Minibinder design against a Bacillota GAT domain-containing protein

The target is a GAT domain-containing protein from Bacillota, and the sequence used may be just one domain of it. Its binding site is largely helical, a methionine-rich hydrophobic surface bordered by polar and charged side chains.

Target sequence: MADYNDSKNSKDKPRWMQEPSLRNIPEEKLDFLQKMVFESNNLSQKELMPFLMALAQRSRAANITFTQEEMTAIIEAIKKYSTPEELMKMNQIMKLMQRRK

Starting binder, 88 residues: MSILKEFFDFLENFKGDTLDELAKAFEKFVKKLAKKYGLSKEEEKEYIETMNFLVKQLKESRSFILIFFIIFVGMKKFYDEFKELDNN

Co-folded model of the target and the binder:
Amino acid sequence: MADYNDSKNSKDKPRWMQEPSLRNIPEEKLDFLQKMVFESNNLSQKELMPFLMALAQRSRAANITFTQEEMTAIIEAIKKYSTPEELMKMNQIMKLMQRRK
Amino acid sequence: MSILKEFFDFLENFKGDTLDELAKAFEKFVKKLAKKYGLSKEEEKEYIETMNFLVKQLKESRSFILIFFIIFVGMKKFYDEFKELDNN
């Protein structure tokens, strides 16, 4: 079944983060992603704004940035564990984001 | 002072409670950047429309993985755009 929906252990990484293609991403960046994902998993809409503000503060303090190669690897890992409906939405979003320039 | 630094300052100092309030505040932020740094009307419009679009997608999403995806690509997009503006 869909592993990303069945993950009940809040201490464990989501399965898409365990993809071998992400092994070249520095551990500090993966730790940052894991915290972001873990904290977003249980958010209500009301909690989303405080989460976004905390995320911005932490990314700035840790100087966490992702290269284009790292970004591509993360997106491909996420897509592997997404439903067809989620993939369609992701592709639509990426197309609109890429139309700049 | 840099545009990227101002973007992070905007995010860290935002006091609203909703995604709609974030989109409105971001519009004000972009207009301030345009006046201060001379952004074209087209750049100003594109940044505002991009945030409005992402806020709409976040509000419509029922999937945790999709919500994470939207946040992740949105932050990367604005980071890259504002860093590029600082380098030009």

The starting binder lays its fourth helix across target residues that include L33, M36, M71, I75, I78 and M90. Its first helix lies by target R60, and its third by target I93 and M97. All structures and binding outcomes here come from computation, and none is a measurement. Substitutions are always in the binder. Each mutant is made from, and compared with, the working design, meaning the best one so far.

Mutant 1. F64N+K76F is computed to be favorable. Both positions are in helix 4. Binder N64 keeps the phenylalanine's contact with target N41 and adds hydrogen bonds to N41 and N42, suiting that polar loop. Binder F76 gives up the lysine's hydrogen bond to the target F66 backbone, but its ring rests against target S59, I64, F66 and M71. Either substitution could account for the gain, and both enter the working design.

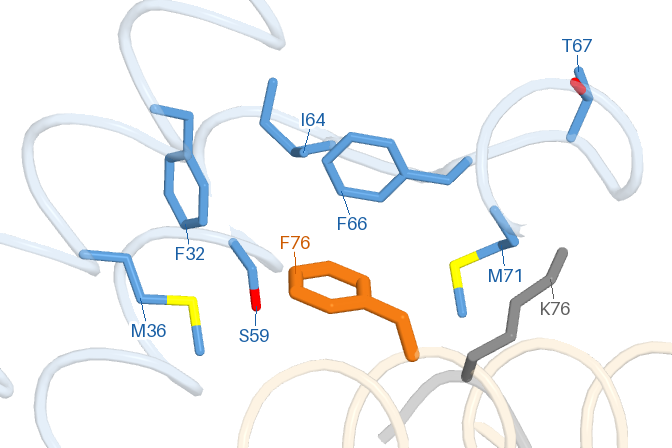
K76F beside target S59, I64, F66 and M71, with the old side chain gray, the new one orange and target residues blue. Only one of the repeated predictions is pictured each time, with dashes for its possible hydrogen bonds; the description keeps to bonds found in a majority of the models.

Mutant 2. M75L is also computed to be favorable. Leucine at this helix 4 position touches target L55 and A56, just as methionine does, so the contacts offer little explanation. A less flexible side chain may fill the same space at a smaller entropic cost. L75 is carried forward.

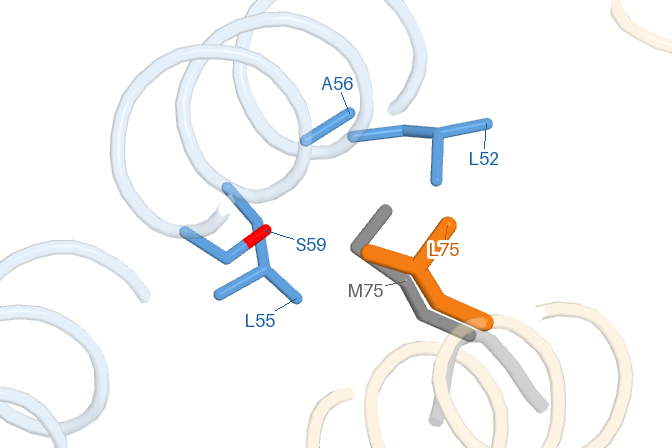
M75L with target L52, L55, A56 and S59.

Mutant 3. For Q57E, the computed effect is neutral. The binder's helix 3 glutamine hydrogen-bonds to target K89 and touches I93, whereas glutamate forms a salt bridge with K89 and loses I93. Trading one polar link for another seems to gain little here, and the glutamine stays.

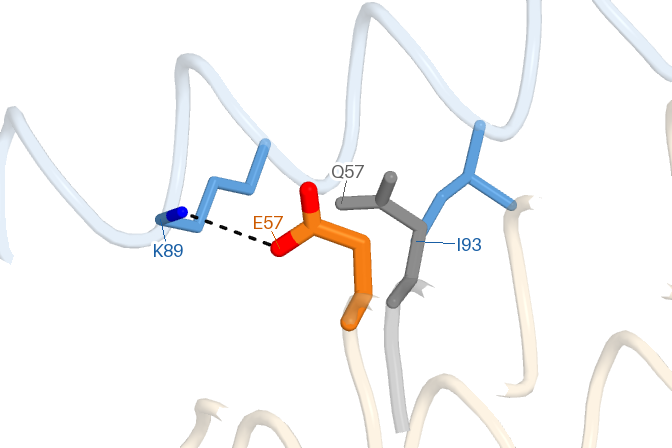
Q57E near target K89 and I93.

Mutant 4. F68A is computed to be unfavorable. Binder F68 projects from helix 4 into a pocket formed by target W16, L33, M36, V37, S40 and I78. Alanine only grazes M36 and V37, probably leaving most of this hydrophobic space empty. The working design keeps F68.

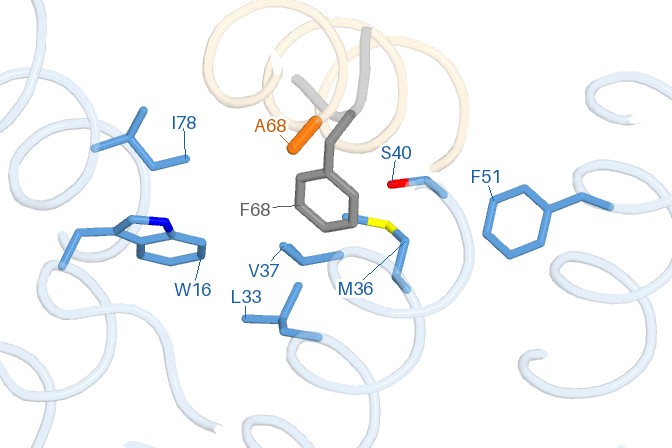
F68A among target W16, L33, M36, V37, S40 and I78.

Mutant 5. I65K makes no clear computed difference. Near the start of helix 4, isoleucine lies against target I78, E86 and M90. Lysine preserves those contacts, reaches target S82, and adds a salt bridge to E86 and a hydrogen bond to the Y81 backbone. The cost of stripping water from the charge may offset these new bonds. I65 is retained.

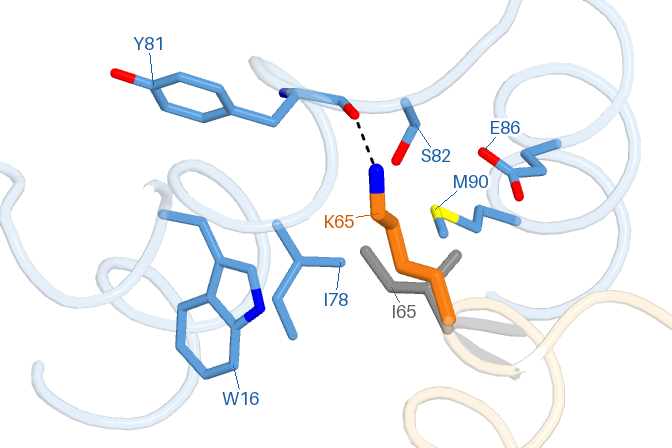
I65K with target I78, Y81, S82, E86 and M90.

Mutant 6. The computed result for D80L is essentially unchanged. Aspartate, late in helix 4, only brushes target F66 and Q68, while leucine makes firmer contact with Q68. A polar neighbor at the edge of the site probably offers leucine little to bury against, and the substitution is not kept.

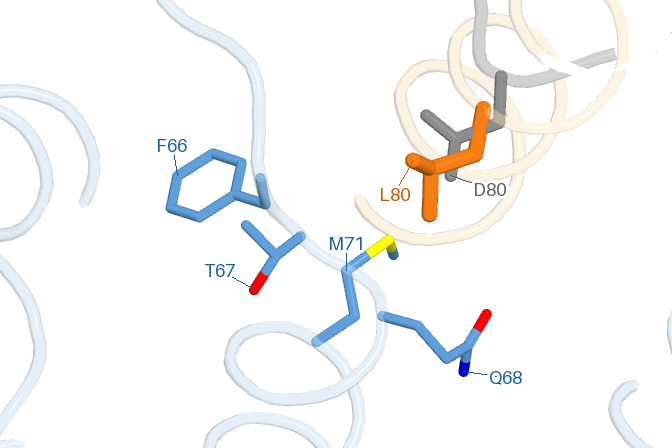
D80L near target F66, T67, Q68 and M71.

Mutant 7. F68Q is computed to be unfavorable. Glutamine touches target V37 and hydrogen-bonds to S40, but loses the ring's contacts with target W16, L33, M36 and I78. As with alanine, the pocket appears underfilled, and the hydrogen bond evidently does not compensate. F68 stays.

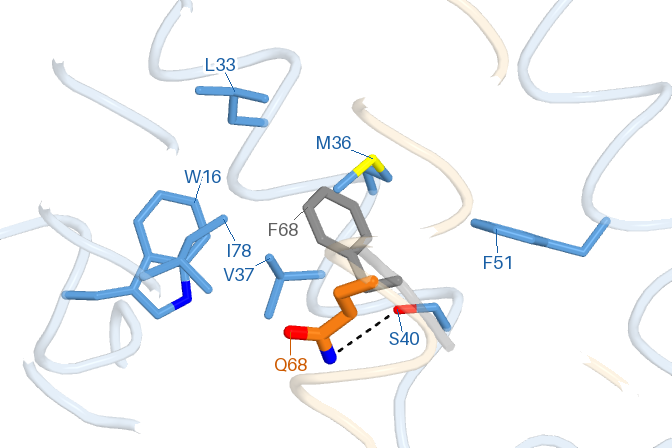
F68Q among target W16, L33, M36, V37, S40 and I78.

Mutant 8. Together, E12L+L22H are computed to be unfavorable. In helix 1, binder L12 exchanges the glutamate's salt bridge with target R60 for contacts with target A56 and Q57. In helix 2, binder H22 still meets target M49, though with a more polar side chain than leucine. The lost charge pair or the poorer match to methionine could be responsible, and neither substitution is adopted.

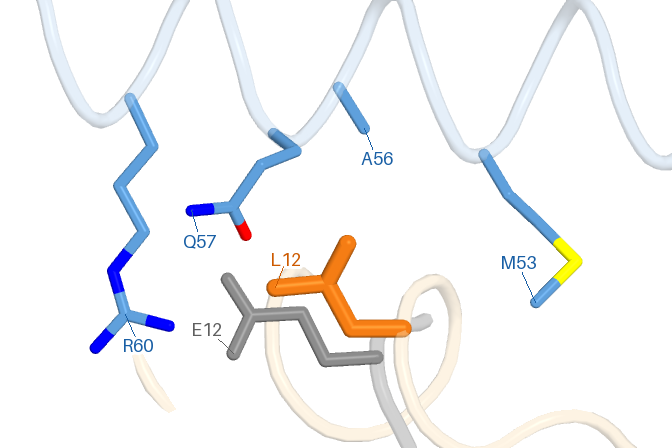
E12L with target M53, A56, Q57 and R60.

Mutant 9. S63K is computed to be strongly unfavorable. Binder S63, in the loop just before helix 4, touches and hydrogen-bonds to target E86. Lysine might seem a natural partner for glutamate, yet the mutant has no reliably predicted binding mode, so its contacts are unknown. This junction may need a small side chain, and serine remains.

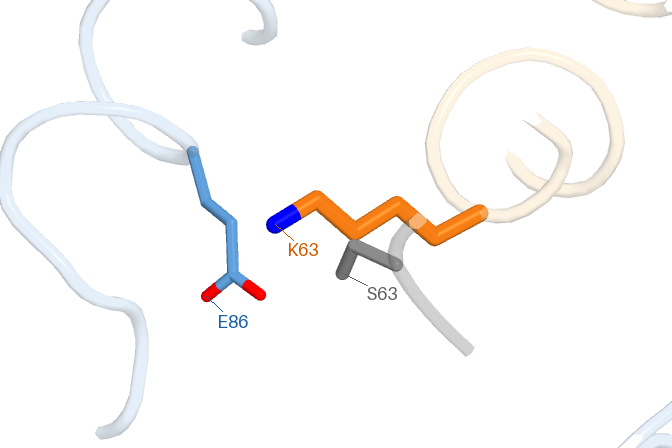
S63K near target E86, with the mutant superimposed on the working design's pose.

Mutant 10. The pair S63N+I71T is likewise computed to be very unfavorable. It replaces the serine bonded to target E86 and puts a smaller, more polar residue in helix 4, where isoleucine contacts target F51 and L52. The binder can no longer be placed on the target with confidence. Either change might be the cause, and both are discarded.

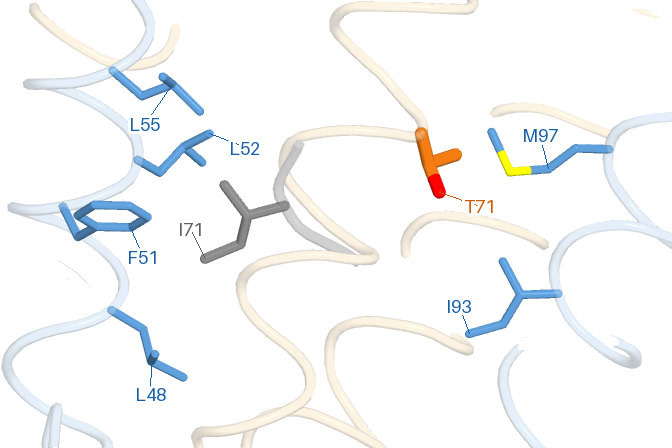
I71T near target L48, F51, L52 and L55, with the mutant overlaid on the working design's pose.

Mutant 11. With L58E, the computed outcome is highly unfavorable. Binder L58, in helix 3, hydrogen-bonds to target Q45 through its backbone, which glutamate could also do. That contact therefore does not explain why the predicted arrangement becomes uncertain. A charge here may disturb the binder's own hydrophobic packing. Leucine is kept.

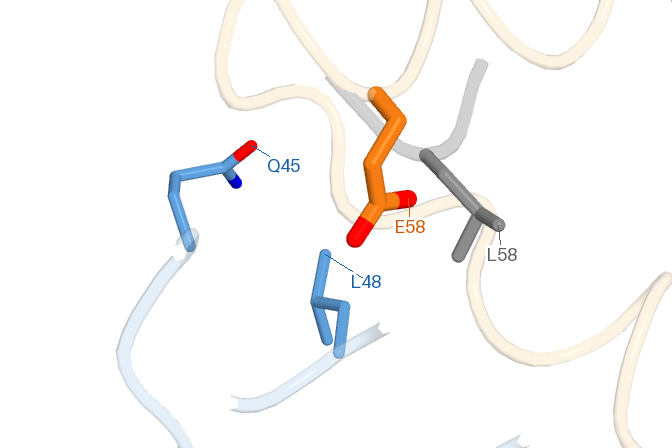
L58E near target Q45 and L48, with the mutant placed in the working design's pose.

Mutant 12. F68L+E81M is computed to be strongly unfavorable. Binder L68 reaches only M36 and V37 of the target pocket that phenylalanine fills. Farther along helix 4, M81 loses the glutamate's salt bridge to target R100 and finds no consistent partner. The smaller contact at 68 fits the alanine and glutamine results, but the loss cannot be divided between the two substitutions. Neither is kept.

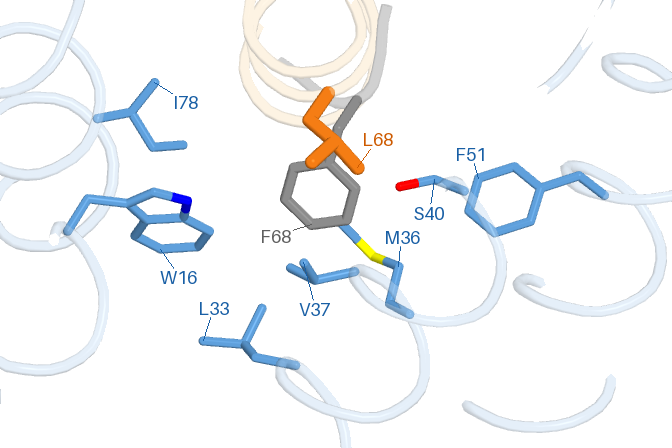
F68L among target W16, L33, M36, V37, S40 and I78.

Mutant 13. For F72D+F76L, the computed effect is severely unfavorable. Binder F72 contacts target L33, F66, M71 and I74, and aspartate holds on to M71 alone. One helical turn away, binder F76 rests against target S59, T65, F66 and M71, whereas leucine merely skims Q68 and M71. Losing both rings while bringing a charge onto a hydrophobic surface probably undermines this patch. Both phenylalanines stay.

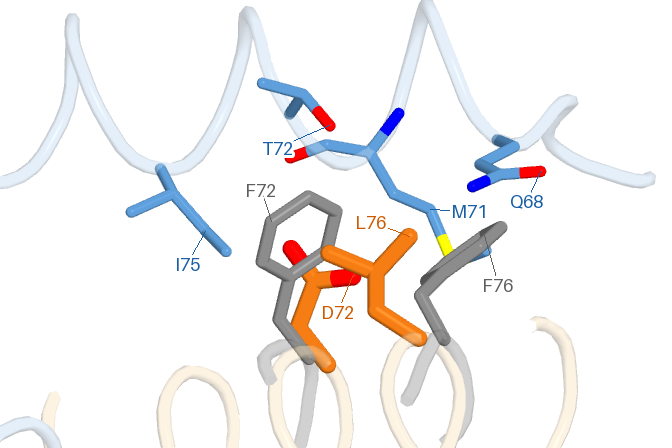
F72D+F76L near target Q68, M71, T72 and I75, with the working design overlaid on the mutant's pose.

Mutant 14. F8K+F76K is computed to be very unfavorable. Binder F8, in helix 1, lies against target R60. Lysine there makes no lasting target contact and may be repelled by the arginine, whose salt bridge with binder D9 also disappears. Binder K76 retains only target M71 from the ring's partners. The two effects cannot be separated, and the working design is unchanged.

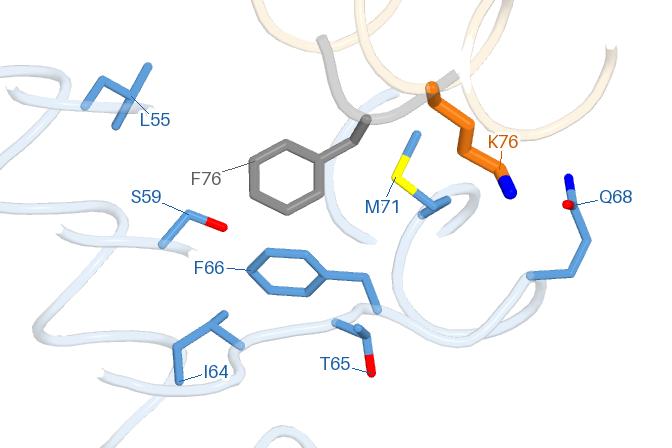
F76K with target S59, I64, T65, F66 and M71.

Mutant 15. On its own, F72L is computed to be unfavorable. Leucine keeps target M71 and picks up M36, but loses L33, F66 and I74. Since the replacement is still hydrophobic, the result suggests that the ring's size and shape matter. F72 is retained.

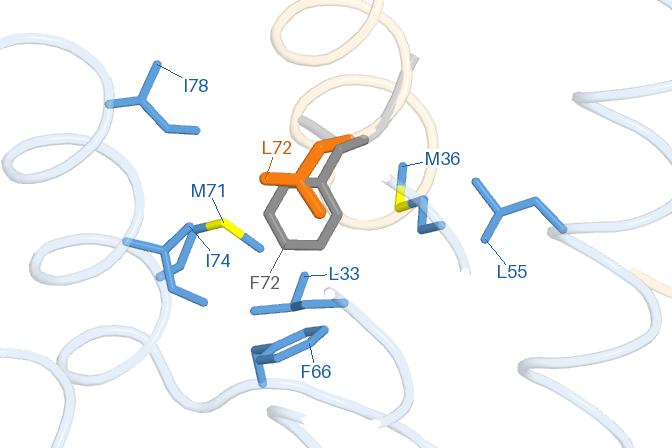
F72L among target L33, M36, F66, M71 and I74.

Mutant 16. V73Y is computed to be favorable. Valine at this helix 4 position touches target I75 and M97, and tyrosine extends the contact to target M71, I93 and M94. Flexible methionines accommodate aromatic rings well, so the larger residue likely fills space that valine leaves open. Y73 joins the working design.

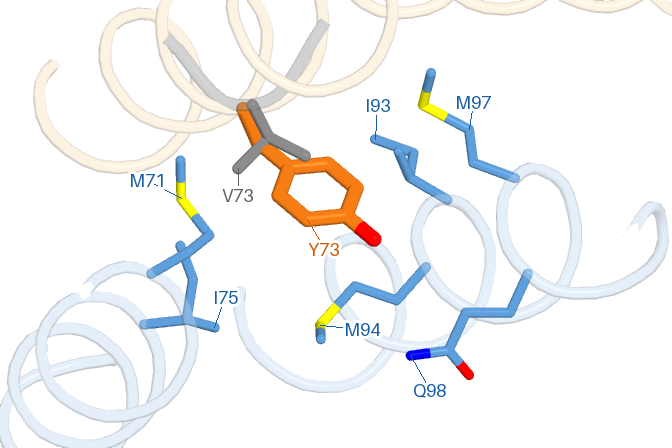
V73Y with target M71, I75, I93, M94 and M97.

Mutant 17. F69Y is computed to be neutral. The helix 4 ring still sits against target I75, M90 and I93. Tyrosine adds a hydrogen bond to the target M90 backbone but loses contact with M94, changes that may cancel. Phenylalanine stays.

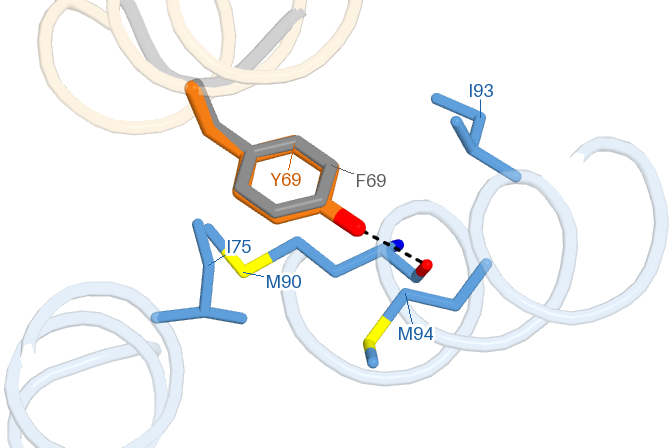
F69Y with target I75, M90, I93 and M94.

Mutant 18. I65V leaves the computed outcome about where it was. The shorter valine makes only light contact with target I78, S82, E86 and M90, where isoleucine sits firmly against I78, E86 and M90. Taken with the lysine result, this suggests a tolerant position. I65 remains.

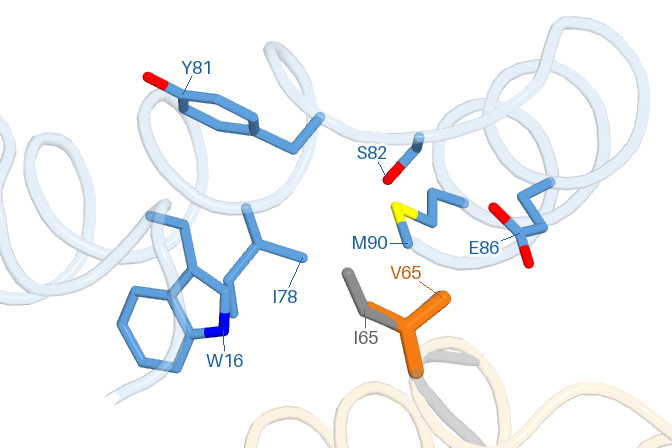
I65V with target I78, S82, E86 and M90.

The best design overall is mutant 16, which carries F64N+V73Y+M75L+K76F. It is computed to be far more favorable than the starting binder, and its interface is predicted with confidence.

Final binder: MSILKEFFDFLENFKGDTLDELAKAFEKFVKKLAKKYGLSKEEEKEYIETMNFLVKQLKESRSNILIFFIIFYGLFKFYDEFKELDNN

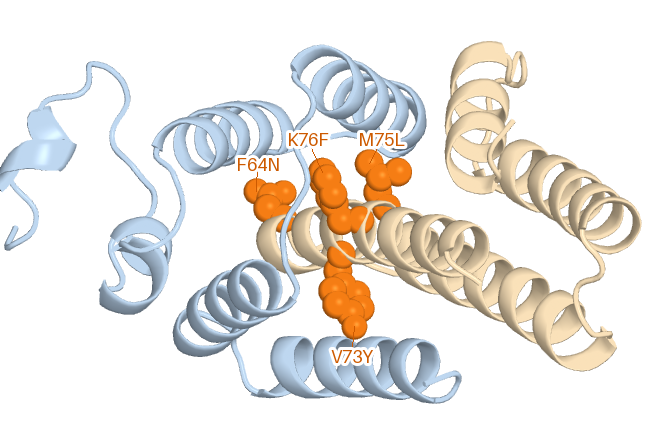
The final complex, with the target pale blue, the binder pale orange and the side chains that differ from the start shown as orange spheres.

Against this target, the predictions favor a helix with large aromatic side chains along its binding face. Binder F68 fills the pocket around target W16, L33, M36, V37 and I78, binder F72 meets target L33, F66, M71 and I74, and binder Y73 reaches among target M71, M94 and M97. Phenylalanine at binder position 76 is also favored, although it is only tested alongside other changes. Position 69 accepts phenylalanine or tyrosine, and position 75 does better with leucine than methionine.

Around this core, the favored design matches polar groups to the target's rim: binder S63 to target E86, binder N64 to target N41 and N42, binder D9 and E12 to target R60, and binder E81 to target R100. It also keeps binder F8 against target R60 and binder I71 against target F51 and L52. Of these, only S63 is tested alone.

The predictions argue against smaller or polar residues at binder positions 68 and 72, lysine at 63 and glutamate at 58. The substitutions tried at 57, 65 and 80 make little difference, even when they add a salt bridge. Filling the target's hydrophobic surface appears to count for more than adding polar bonds at its edge.